The target was the Retrovirus-related Pol polyprotein from transposon TNT 1-94, from Trichinellida.

Target sequence: MDFKLQVDKLGSASNWSRWKRQIQLVLRHHAVLVVATGKKVAPMAPPAGSNAENFKKHEEALKAFEKEDTLAQLILVSSMNDANVELTATSKSSAEIWQKLTAVYEQSSGQRVDRLMEEFFKCAKAETEDMASFNKQSGCP

Starting minibinder sequence: SKIDFDEEEEEFKKKIKDLSPEHQEQYLNMFRVLRSRLEASAKKGGYYSEEDFRKQLKALIELAKDQFKKEEAAKQ

Structure prediction before any mutation:
Amino acid sequence: MDFKLQVDKLGSASNWSRWKRQIQLVLRHHAVLVVATGKKVAPMAPPAGSNAENFKKHEEALKAFEKEDTLAQLILVSSMNDANVELTATSKSSAEIWQKLTAVYEQSSGQRVDRLMEEFFKCAKAETEDMASFNKQSGCP
Amino acid sequence: SKIDFDEEEEEFKKKIKDLSPEHQEQYLNMFRVLRSRLEASAKKGGYYSEEDFRKQLKALIELAKDQFKKEEAAKQ
């Protein structure tokens, strides 16, 4: 886990697309992107009447999932400003945090940012001079 | 009734004491994120509960134990 990487905190719609790209790399590096995006969910409890072995297997799987989800939540929350921490304060999973941020930023501001990028590429041969995000963010593969 | 965060932080530091200094710093920072989340939630009427904090703290301790096992395996 590397909270020392300089991921600019999510502040507003203006830095959503960059923050999303960077945080997805961090989540993937820690193997918790599938948890944060909801592709991996908490294991279902065994049916009533299951034997002790099945309950033990479920408890182990649930503990493993909770470790992953806690790490994903910590990565997300540590990279947000206070307003976004408050916005997501009712969320109890990393997937809920991700869904709330996506709903706020992807529908209204991400579309505008994507549109501006489209206009930029149409009009100019844009240099890819975001140069390792100022060379301090080495996790930018 | 109320979590003593200074006492909880000192107890957490004891649990991560055997990790490398770099990992000790990383895990302590994660503890402080959990603390800040509960404090922010208390200002909004307790949406992130004491129970949630305890659950995530337990998970964080398990992550630290896993990290220690990785460090020991790397030493051979």
């Amino acid at each position: 886990m590397d909270f020392k990487l300089q991921v600019d905190k999510l502040g507003s719609a203006s830095n959503w697309s960059r923050w999303k790209r960077q945080i997805q790399l961090v989540l993937r590096h820690h193997a918790v992107l599938v948890v944060a995006t909801g592709k991996k969910v908490a294991p279902m409890a065994p049916p009533a009447g299951s034997n002790a072995e099945n309950f033990k297997k479920h408890e182990e799987a649930l503990k493993a999932f909770e470790k992953e989800d806690t790490l994903a939540q910590l990565i997300l929350v540590s990279s947000m400003n206070d307003a976004n921490v408050e916005l997501t304060a009712t969320s109890k999973s990393s997937a809920e945090i991700w869904q709330k941020l996506t709903a706020v930023y992807e529908q209204s501001s991400g579309q505008r940012v994507d549109r501006l990028m489209e206009e930029f590429f149409k009009c100019a041969k844009a240099e890819t001079e975001d140069m390792a995000s100022f060379n301090k963010q080495s996790g930018c593969p | 009734s109320k979590i003593d965060f200074d006492e909880e932080e000192e107890e957490f530091k004891k649990k991560i004491k055997d990790l490398s200094p770099e990992h000790q710093e990383q895990y302590l920072n994660m503890f402080r994120v959990l603390r800040s989340r509960l404090e922010a939630s208390a200002k909004k009427g307790g949406y992130y509960s004491e129970e949630d904090f305890r659950k995530q703290l337990k998970a964080l301790i398990e992550l630290a134990k896993d990290q220690f096992k990785k460090e020991e395996a790397a030493k051979q």

Nothing here was measured at the bench: every structure and every effect on binding is a computed prediction.

The first mutant, Q56L, was predicted to diminish binding severely. Gln56, on the binder's third helix, had rested against target Thr70 and hydrogen-bonded to target Gln73. Leucine kept the Thr70 contact but had no polar group for the bond, and binder Tyr47 also came away from target Thr90. Hydrophobic contact alone appeared to be too little at position 56, and the starting design remained the incumbent.

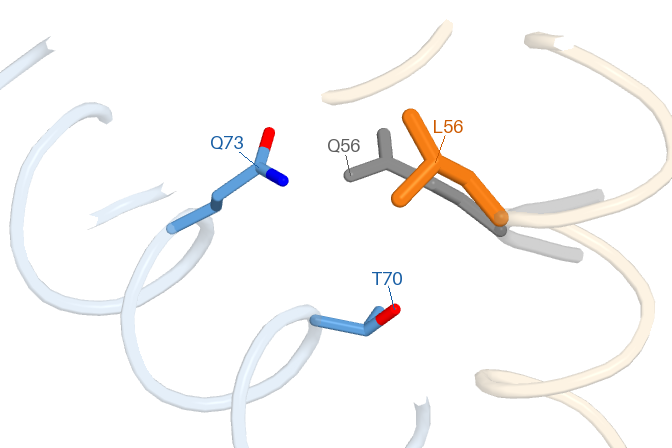
Q56L is shown with the old side chain in gray, the new one in orange, and target Thr70 and Gln73 in blue. Throughout, dashed lines are the polar contacts of just the one model drawn; some don't hold up in repeat predictions, and the text doesn't count them.

With K44Y, predicted affinity fell. Lys44, in a binder loop, had lain against target Glu86, whereas tyrosine found no lasting partner. A bulky ring may sit poorly beside this acidic residue, though the contacts did not establish the cause. The swap was dropped.

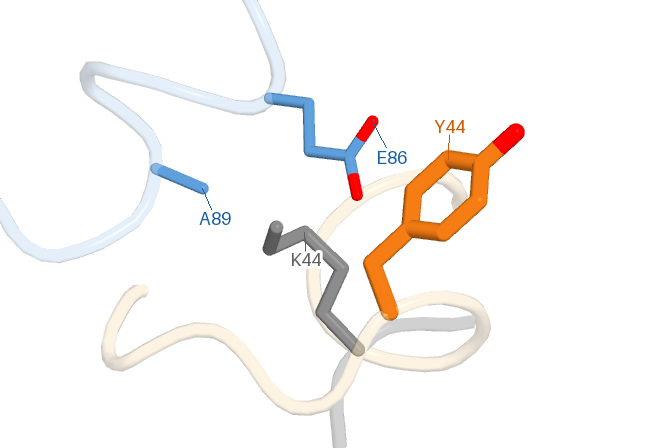
K44Y is shown beside target Glu86 and Ala89.

R37Q made the modelled interaction much weaker. From the binder's second helix, Arg37 had hydrogen-bonded to the backbone of target Ser91, while glutamine settled against target Val77 instead. The shorter, neutral side chain probably could not reach that target loop, so arginine stayed.

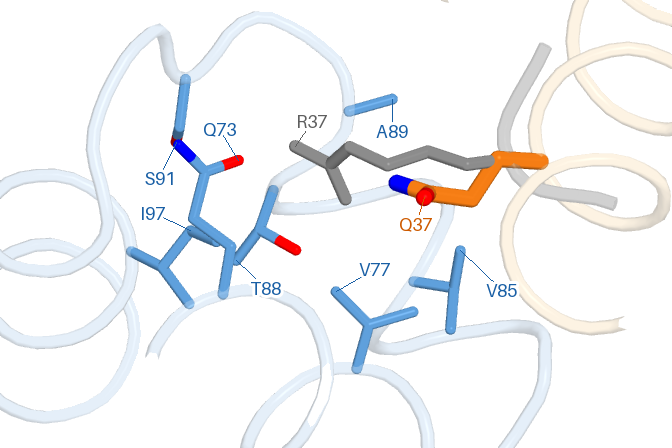
R37Q is shown among target Gln73, Val77, Val85, Thr88, Ala89, Ser91 and Ile97.

A40R+Q56N was predicted to boost binding and became the incumbent. Ala40, on the binder's second helix, had made no stable contact, but arginine formed salt bridges with target Asp82 and Glu86 and leaned on Val85. Its positive tip and long aliphatic stem plausibly suited that mix of acidic and nonpolar surface. Meanwhile, binder Asn56 hydrogen-bonded to target Thr70, replacing glutamine's bond to Gln73. Since the swaps came together, neither could be credited alone.

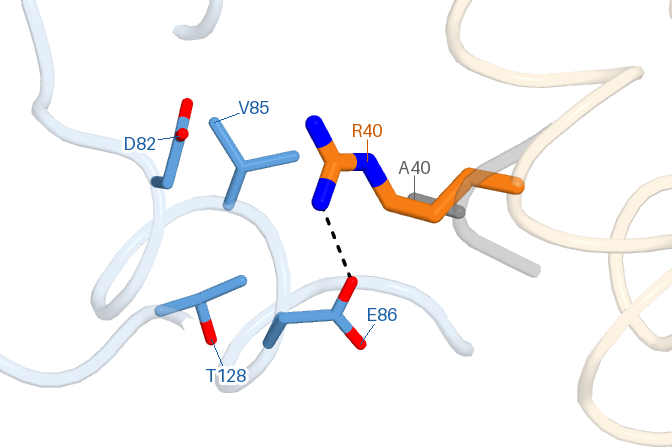
A40R is shown with target Asp82, Val85, Glu86 and Thr128.

E25M+L34I was expected to hurt and was not kept. On the binder's second helix, Met25 reached target Asp82, where glutamate had had no regular partner, and Ile34 met target Leu74 as leucine had. The binder also adopted a different pose, so these local contacts neither explained the loss nor assigned it to one swap.

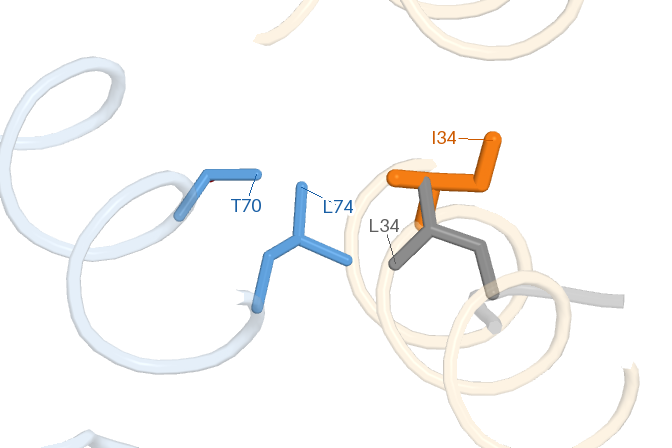
L34I is shown near target Thr70 and Leu74.

Predicted affinity rose with A59N, which joined A40R+Q56N in the incumbent. Ala59, on the binder's third helix, had sat against target Lys67 and Thr70. Asparagine kept those contacts, extended to target Glu66, and hydrogen-bonded to both Thr70 and the Glu66 backbone. A compact amide seemed able to fit close to the target helix while pairing with polar groups that a methyl could not satisfy.

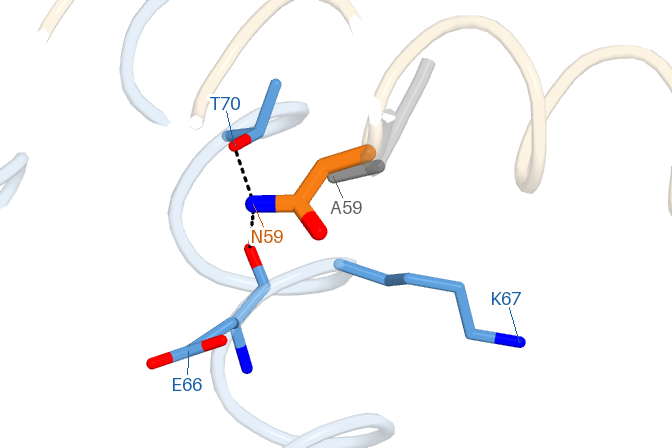
A59N is shown with target Glu66, Lys67 and Thr70.

N59G+E62A was predicted to be highly damaging and was set aside. Binder Gly59 lost the asparagine's hydrogen bonds and only grazed target Lys67 and Thr70, while binder Ala62 still met Lys67 as glutamate had. The binder shifted, its Lys55 losing a salt bridge to target Glu66 and its Asn56 no longer nestling against Thr70. Removing the amide was a likely cause, and glycine can also loosen a helix, but a contribution from E62A could not be excluded.

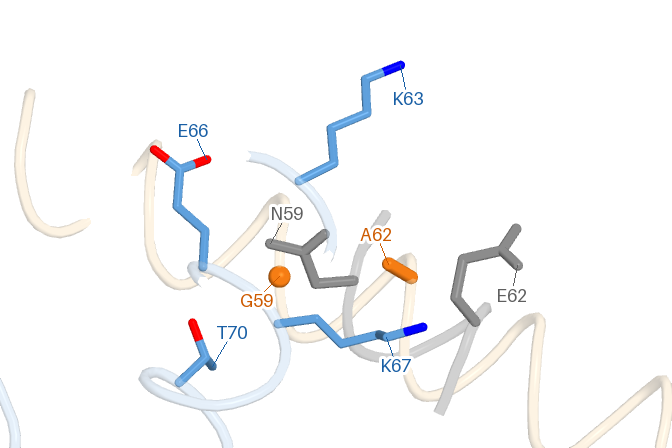
N59G+E62A is shown alongside target Lys63, Glu66, Lys67 and Thr70.

Q26E left the modelled interaction about as strong as before. Gln26, on the binder's second helix, had only brushed target Met1. Glutamate lay against target Phe3, while binder Arg37 lost a hydrogen bond it had been making to target Gln73. These changes may have cancelled or simply mattered little, and the incumbent stood.

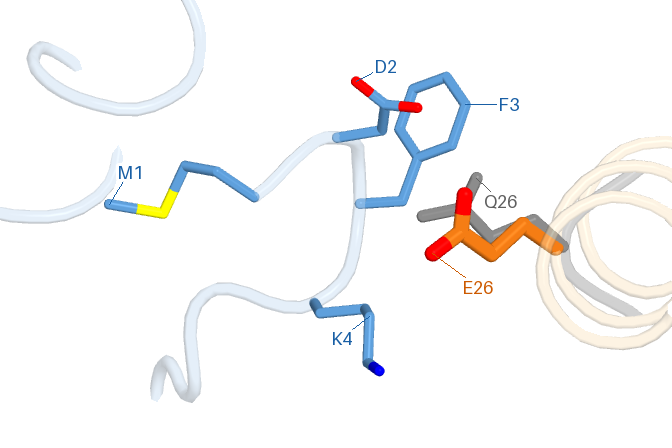
Q26E is shown near target Met1, Asp2, Phe3 and Lys4.

The mutant D52E+N56T was predicted to diminish binding and was discarded. Glu52, on the binder's third helix, preserved aspartate's salt bridge to target Lys92. Binder Thr56, however, scarcely reached target Thr70 and made no hydrogen bond to it. Elsewhere, binder Tyr47 gained contact with target Ala89, and binder Leu34 parted from target Leu74. The short, branched threonine looked the likelier culprit, although it was not tested alone.

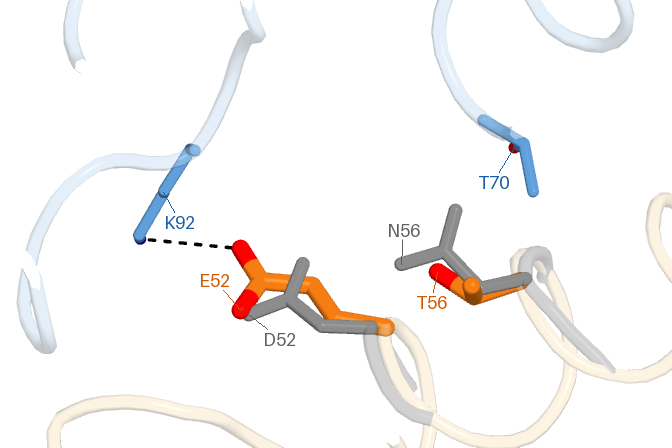
D52E+N56T is shown with target Thr70 and Lys92, the old binder superimposed on the new pose.

R40A+N56Q was predicted to be tolerated, with little change either way. This mutant reversed the earlier pair of swaps while keeping binder Asn59. Alanine gave up the contacts with target Asp82, Val85 and Glu86, glutamine moved the hydrogen bond from target Thr70 back to Gln73, and binder Tyr47 picked up target Ala89. The pair apparently mattered less once Asn59 was present, perhaps because that residue also bonded to Thr70. The incumbent kept Arg40 and Asn56.

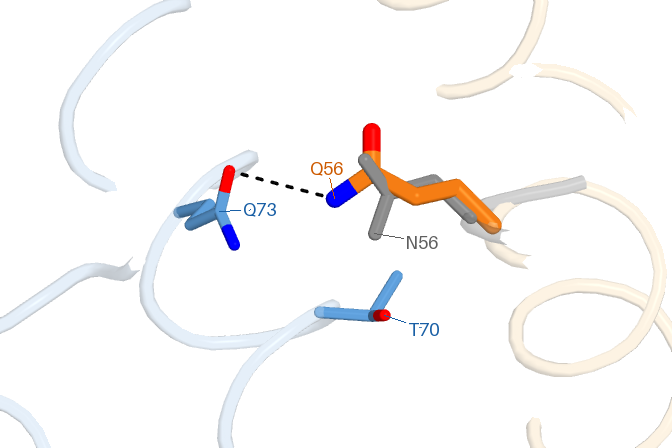
N56Q is shown beside target Thr70 and Gln73.

Predicted affinity held steady with K55I. Lys55, on the binder's third helix, had formed a salt bridge with target Glu66, whereas isoleucine made no consistent contact. Binder Asn59 also lost its bond to the Glu66 backbone, which suggested that neither link to Glu66 was essential. With no gain, the swap was not adopted.

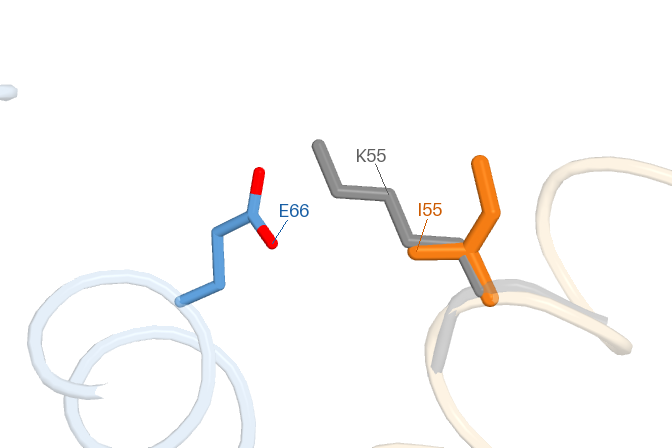
K55I is shown with target Glu66.

N59F was expected to hurt badly. Phenylalanine spread across target Lys63, Glu66, Lys67 and Thr70 but gave up the asparagine's hydrogen bonds, and binder Arg37 drew away from target Val77. A large nonpolar ring was probably a poor match for a close, polar site, despite its wider reach. The binder retained Asn59.

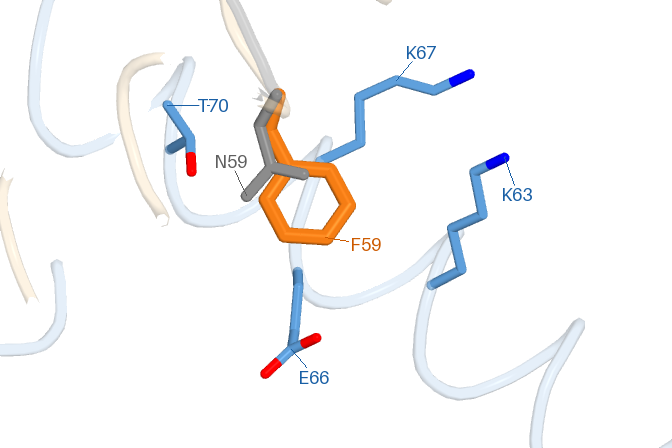
N59F is shown with target Lys63, Glu66, Lys67 and Thr70, the old binder overlaid on the new pose.

D52W made no appreciable difference to predicted binding. Tryptophan gave up the salt bridge to target Lys92 and only skimmed that residue and Gln73. Binder Arg37 traded its bond to Gln73 for one to the backbone of target Thr88, binder Tyr48 met target Ala89 and bonded to its backbone, and binder Leu34 left target Leu74. The new contacts may have offset the losses. The incumbent was unchanged.

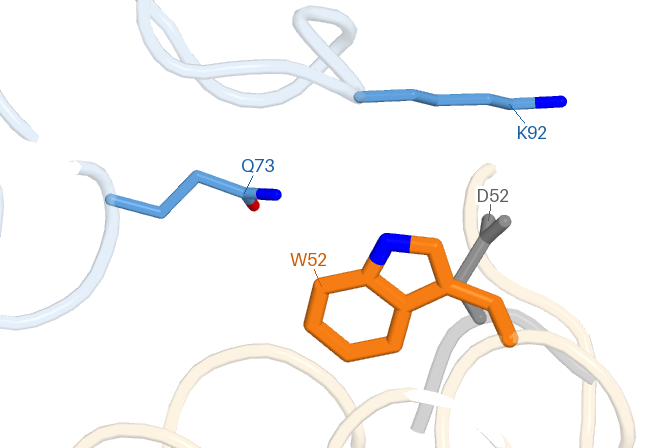
D52W is shown near target Gln73 and Lys92.

With M30Y, the modelled interaction got stronger, and this mutant became the incumbent. Met30, on the binder's second helix, had been resting on target Leu74, while tyrosine covered both Leu71 and Leu74. The broad ring probably buried this hydrophobic patch more fully. Alongside that change, binder Tyr47 gained contact with target Ala89, while binder Arg37 and Asn59 eased off target Val77 and Glu66, respectively, with Asn59 keeping its hydrogen bonds.

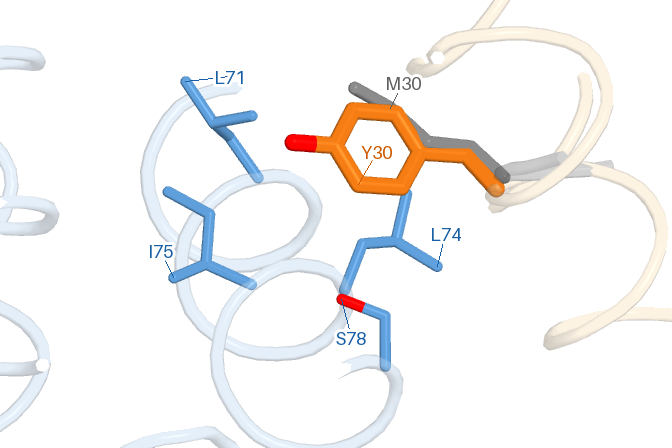
M30Y is shown among target Leu71, Leu74, Ile75 and Ser78.

Y47T was predicted to be roughly neutral. Tyr47, in the binder's loop, had lain over target Ala89 and Thr90, and threonine replaced those contacts with a backbone hydrogen bond to target Lys92. The loops seemed able to meet in more than one way, and the incumbent kept its tyrosine.

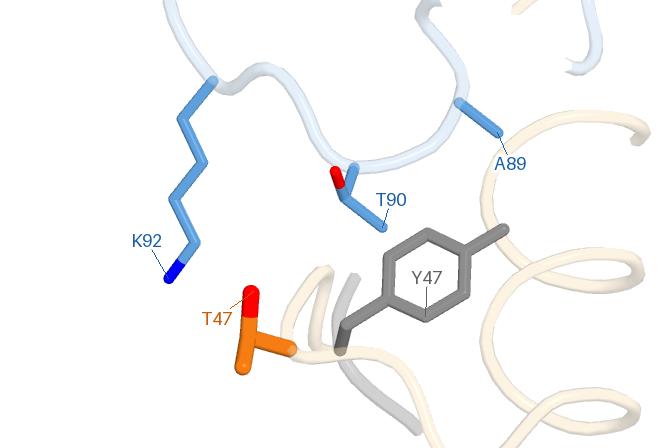
Y47T is shown beside target Ala89, Thr90 and Lys92.

Predicted affinity fell steeply with Y30L+N59F, and neither swap was kept. Binder Leu30 touched target Phe3 and Leu74 but not Leu71, and phenylalanine again lay across target Lys63, Glu66, Lys67 and Thr70 without hydrogen bonds. The binder also lost its Arg40 salt bridge to target Glu86, its Tyr47 contact with Ala89 and its Asn56 bond to Thr70. Because N59F alone had already been predicted to be very damaging, this mutant said little about leucine at position 30.

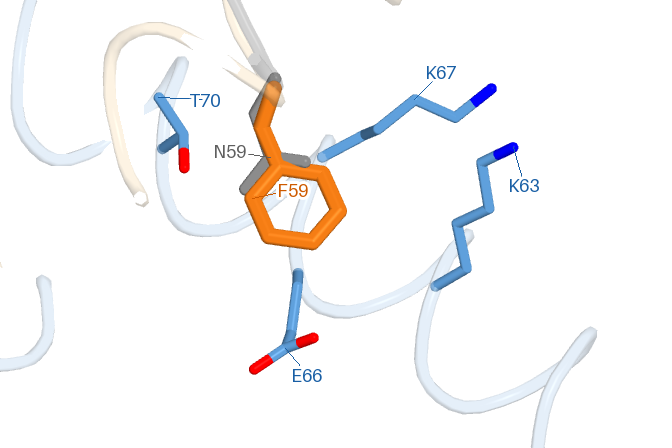
N59F is shown alongside target Lys63, Glu66, Lys67 and Thr70.

L60F weakened the modelled interaction sharply and was dropped. Leu60, on the binder's third helix, had made only glancing contact with target Thr70 and Leu74. Phenylalanine pressed against Leu74, and binder Asn59 settled back against target Glu66. These added contacts did not explain the loss, though the larger ring might have disturbed the fit between the binder's own helices.

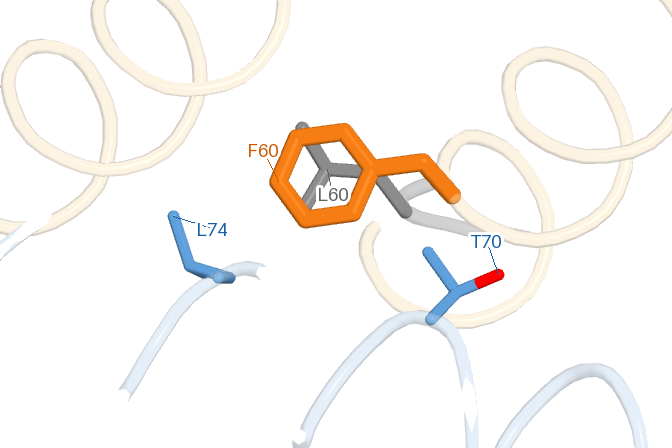
L60F is shown with target Thr70 and Leu74.

K44M+K55M was expected neither to help nor to hurt. Binder Lys44 had been forming a salt bridge with target Glu86, and binder Lys55 had been touching target Glu66. Neither methionine held a contact, while binder Arg37 gained a hydrogen bond to the backbone of target Ala89. Both lysines thus looked dispensable, hinting that the predicted cost of K44Y had come from the tyrosine itself. The incumbent stayed in place.

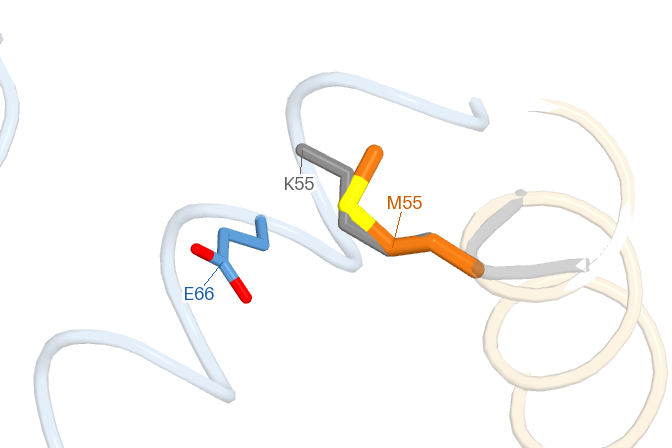
K55M is shown beside target Glu66.

The best design overall carried M30Y+A40R+Q56N+A59N. Its predicted binding was far stronger than that of the starting design, and its interface was modelled with confidence.

Final sequence: SKIDFDEEEEEFKKKIKDLSPEHQEQYLNYFRVLRSRLERSAKKGGYYSEEDFRKNLKNLIELAKDQFKKEEAAKQ

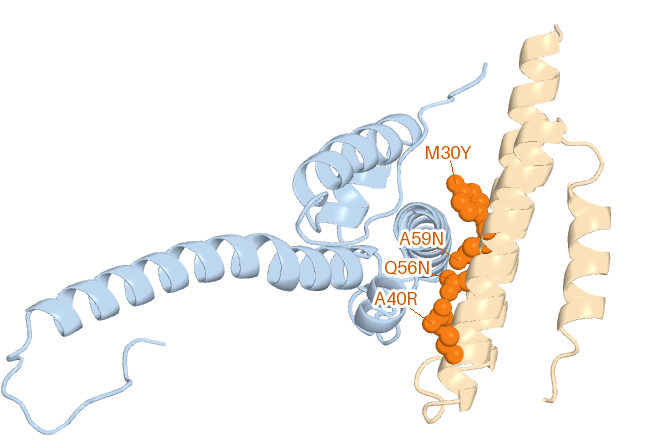
The whole final complex is shown with the target in pale blue, the binder in pale orange, and the side chains changed by M30Y+A40R+Q56N+A59N as orange spheres.

Taken together, the predictions favored a binder that covered the target's Leu71 and Leu74 and placed hydrogen bonds around that hydrophobic patch. On the binder's second helix, this meant an aromatic tyrosine at 30, accompanied by nonpolar Val33 and Leu34, and a long arginine at 37 to reach the target backbone near Ser91. On the third helix, it meant amides: asparagine at 59 for target Thr70, and asparagine or glutamine at 56 for target Thr70 or Gln73. Binder Arg40 complemented target Asp82 and Glu86, although it could be reverted together with Asn56 once Asn59 was present. Binder Leu63 and Asp66 met target Lys67 in both the starting and final designs but were never varied.

Binder positions 26, 47, 52 and 55 each accepted a swap with little predicted effect, as did 44 with methionine in a paired mutant. The predictions argued against leucine at 56, glutamine at 37, phenylalanine at 59 or 60, and tyrosine at 44. Glycine at 59, threonine at 56 and the swaps in E25M+L34I were also suspect, though only on evidence from paired swaps. Around target Thr70 in particular, the predictions favored well-placed amides over added hydrophobic bulk.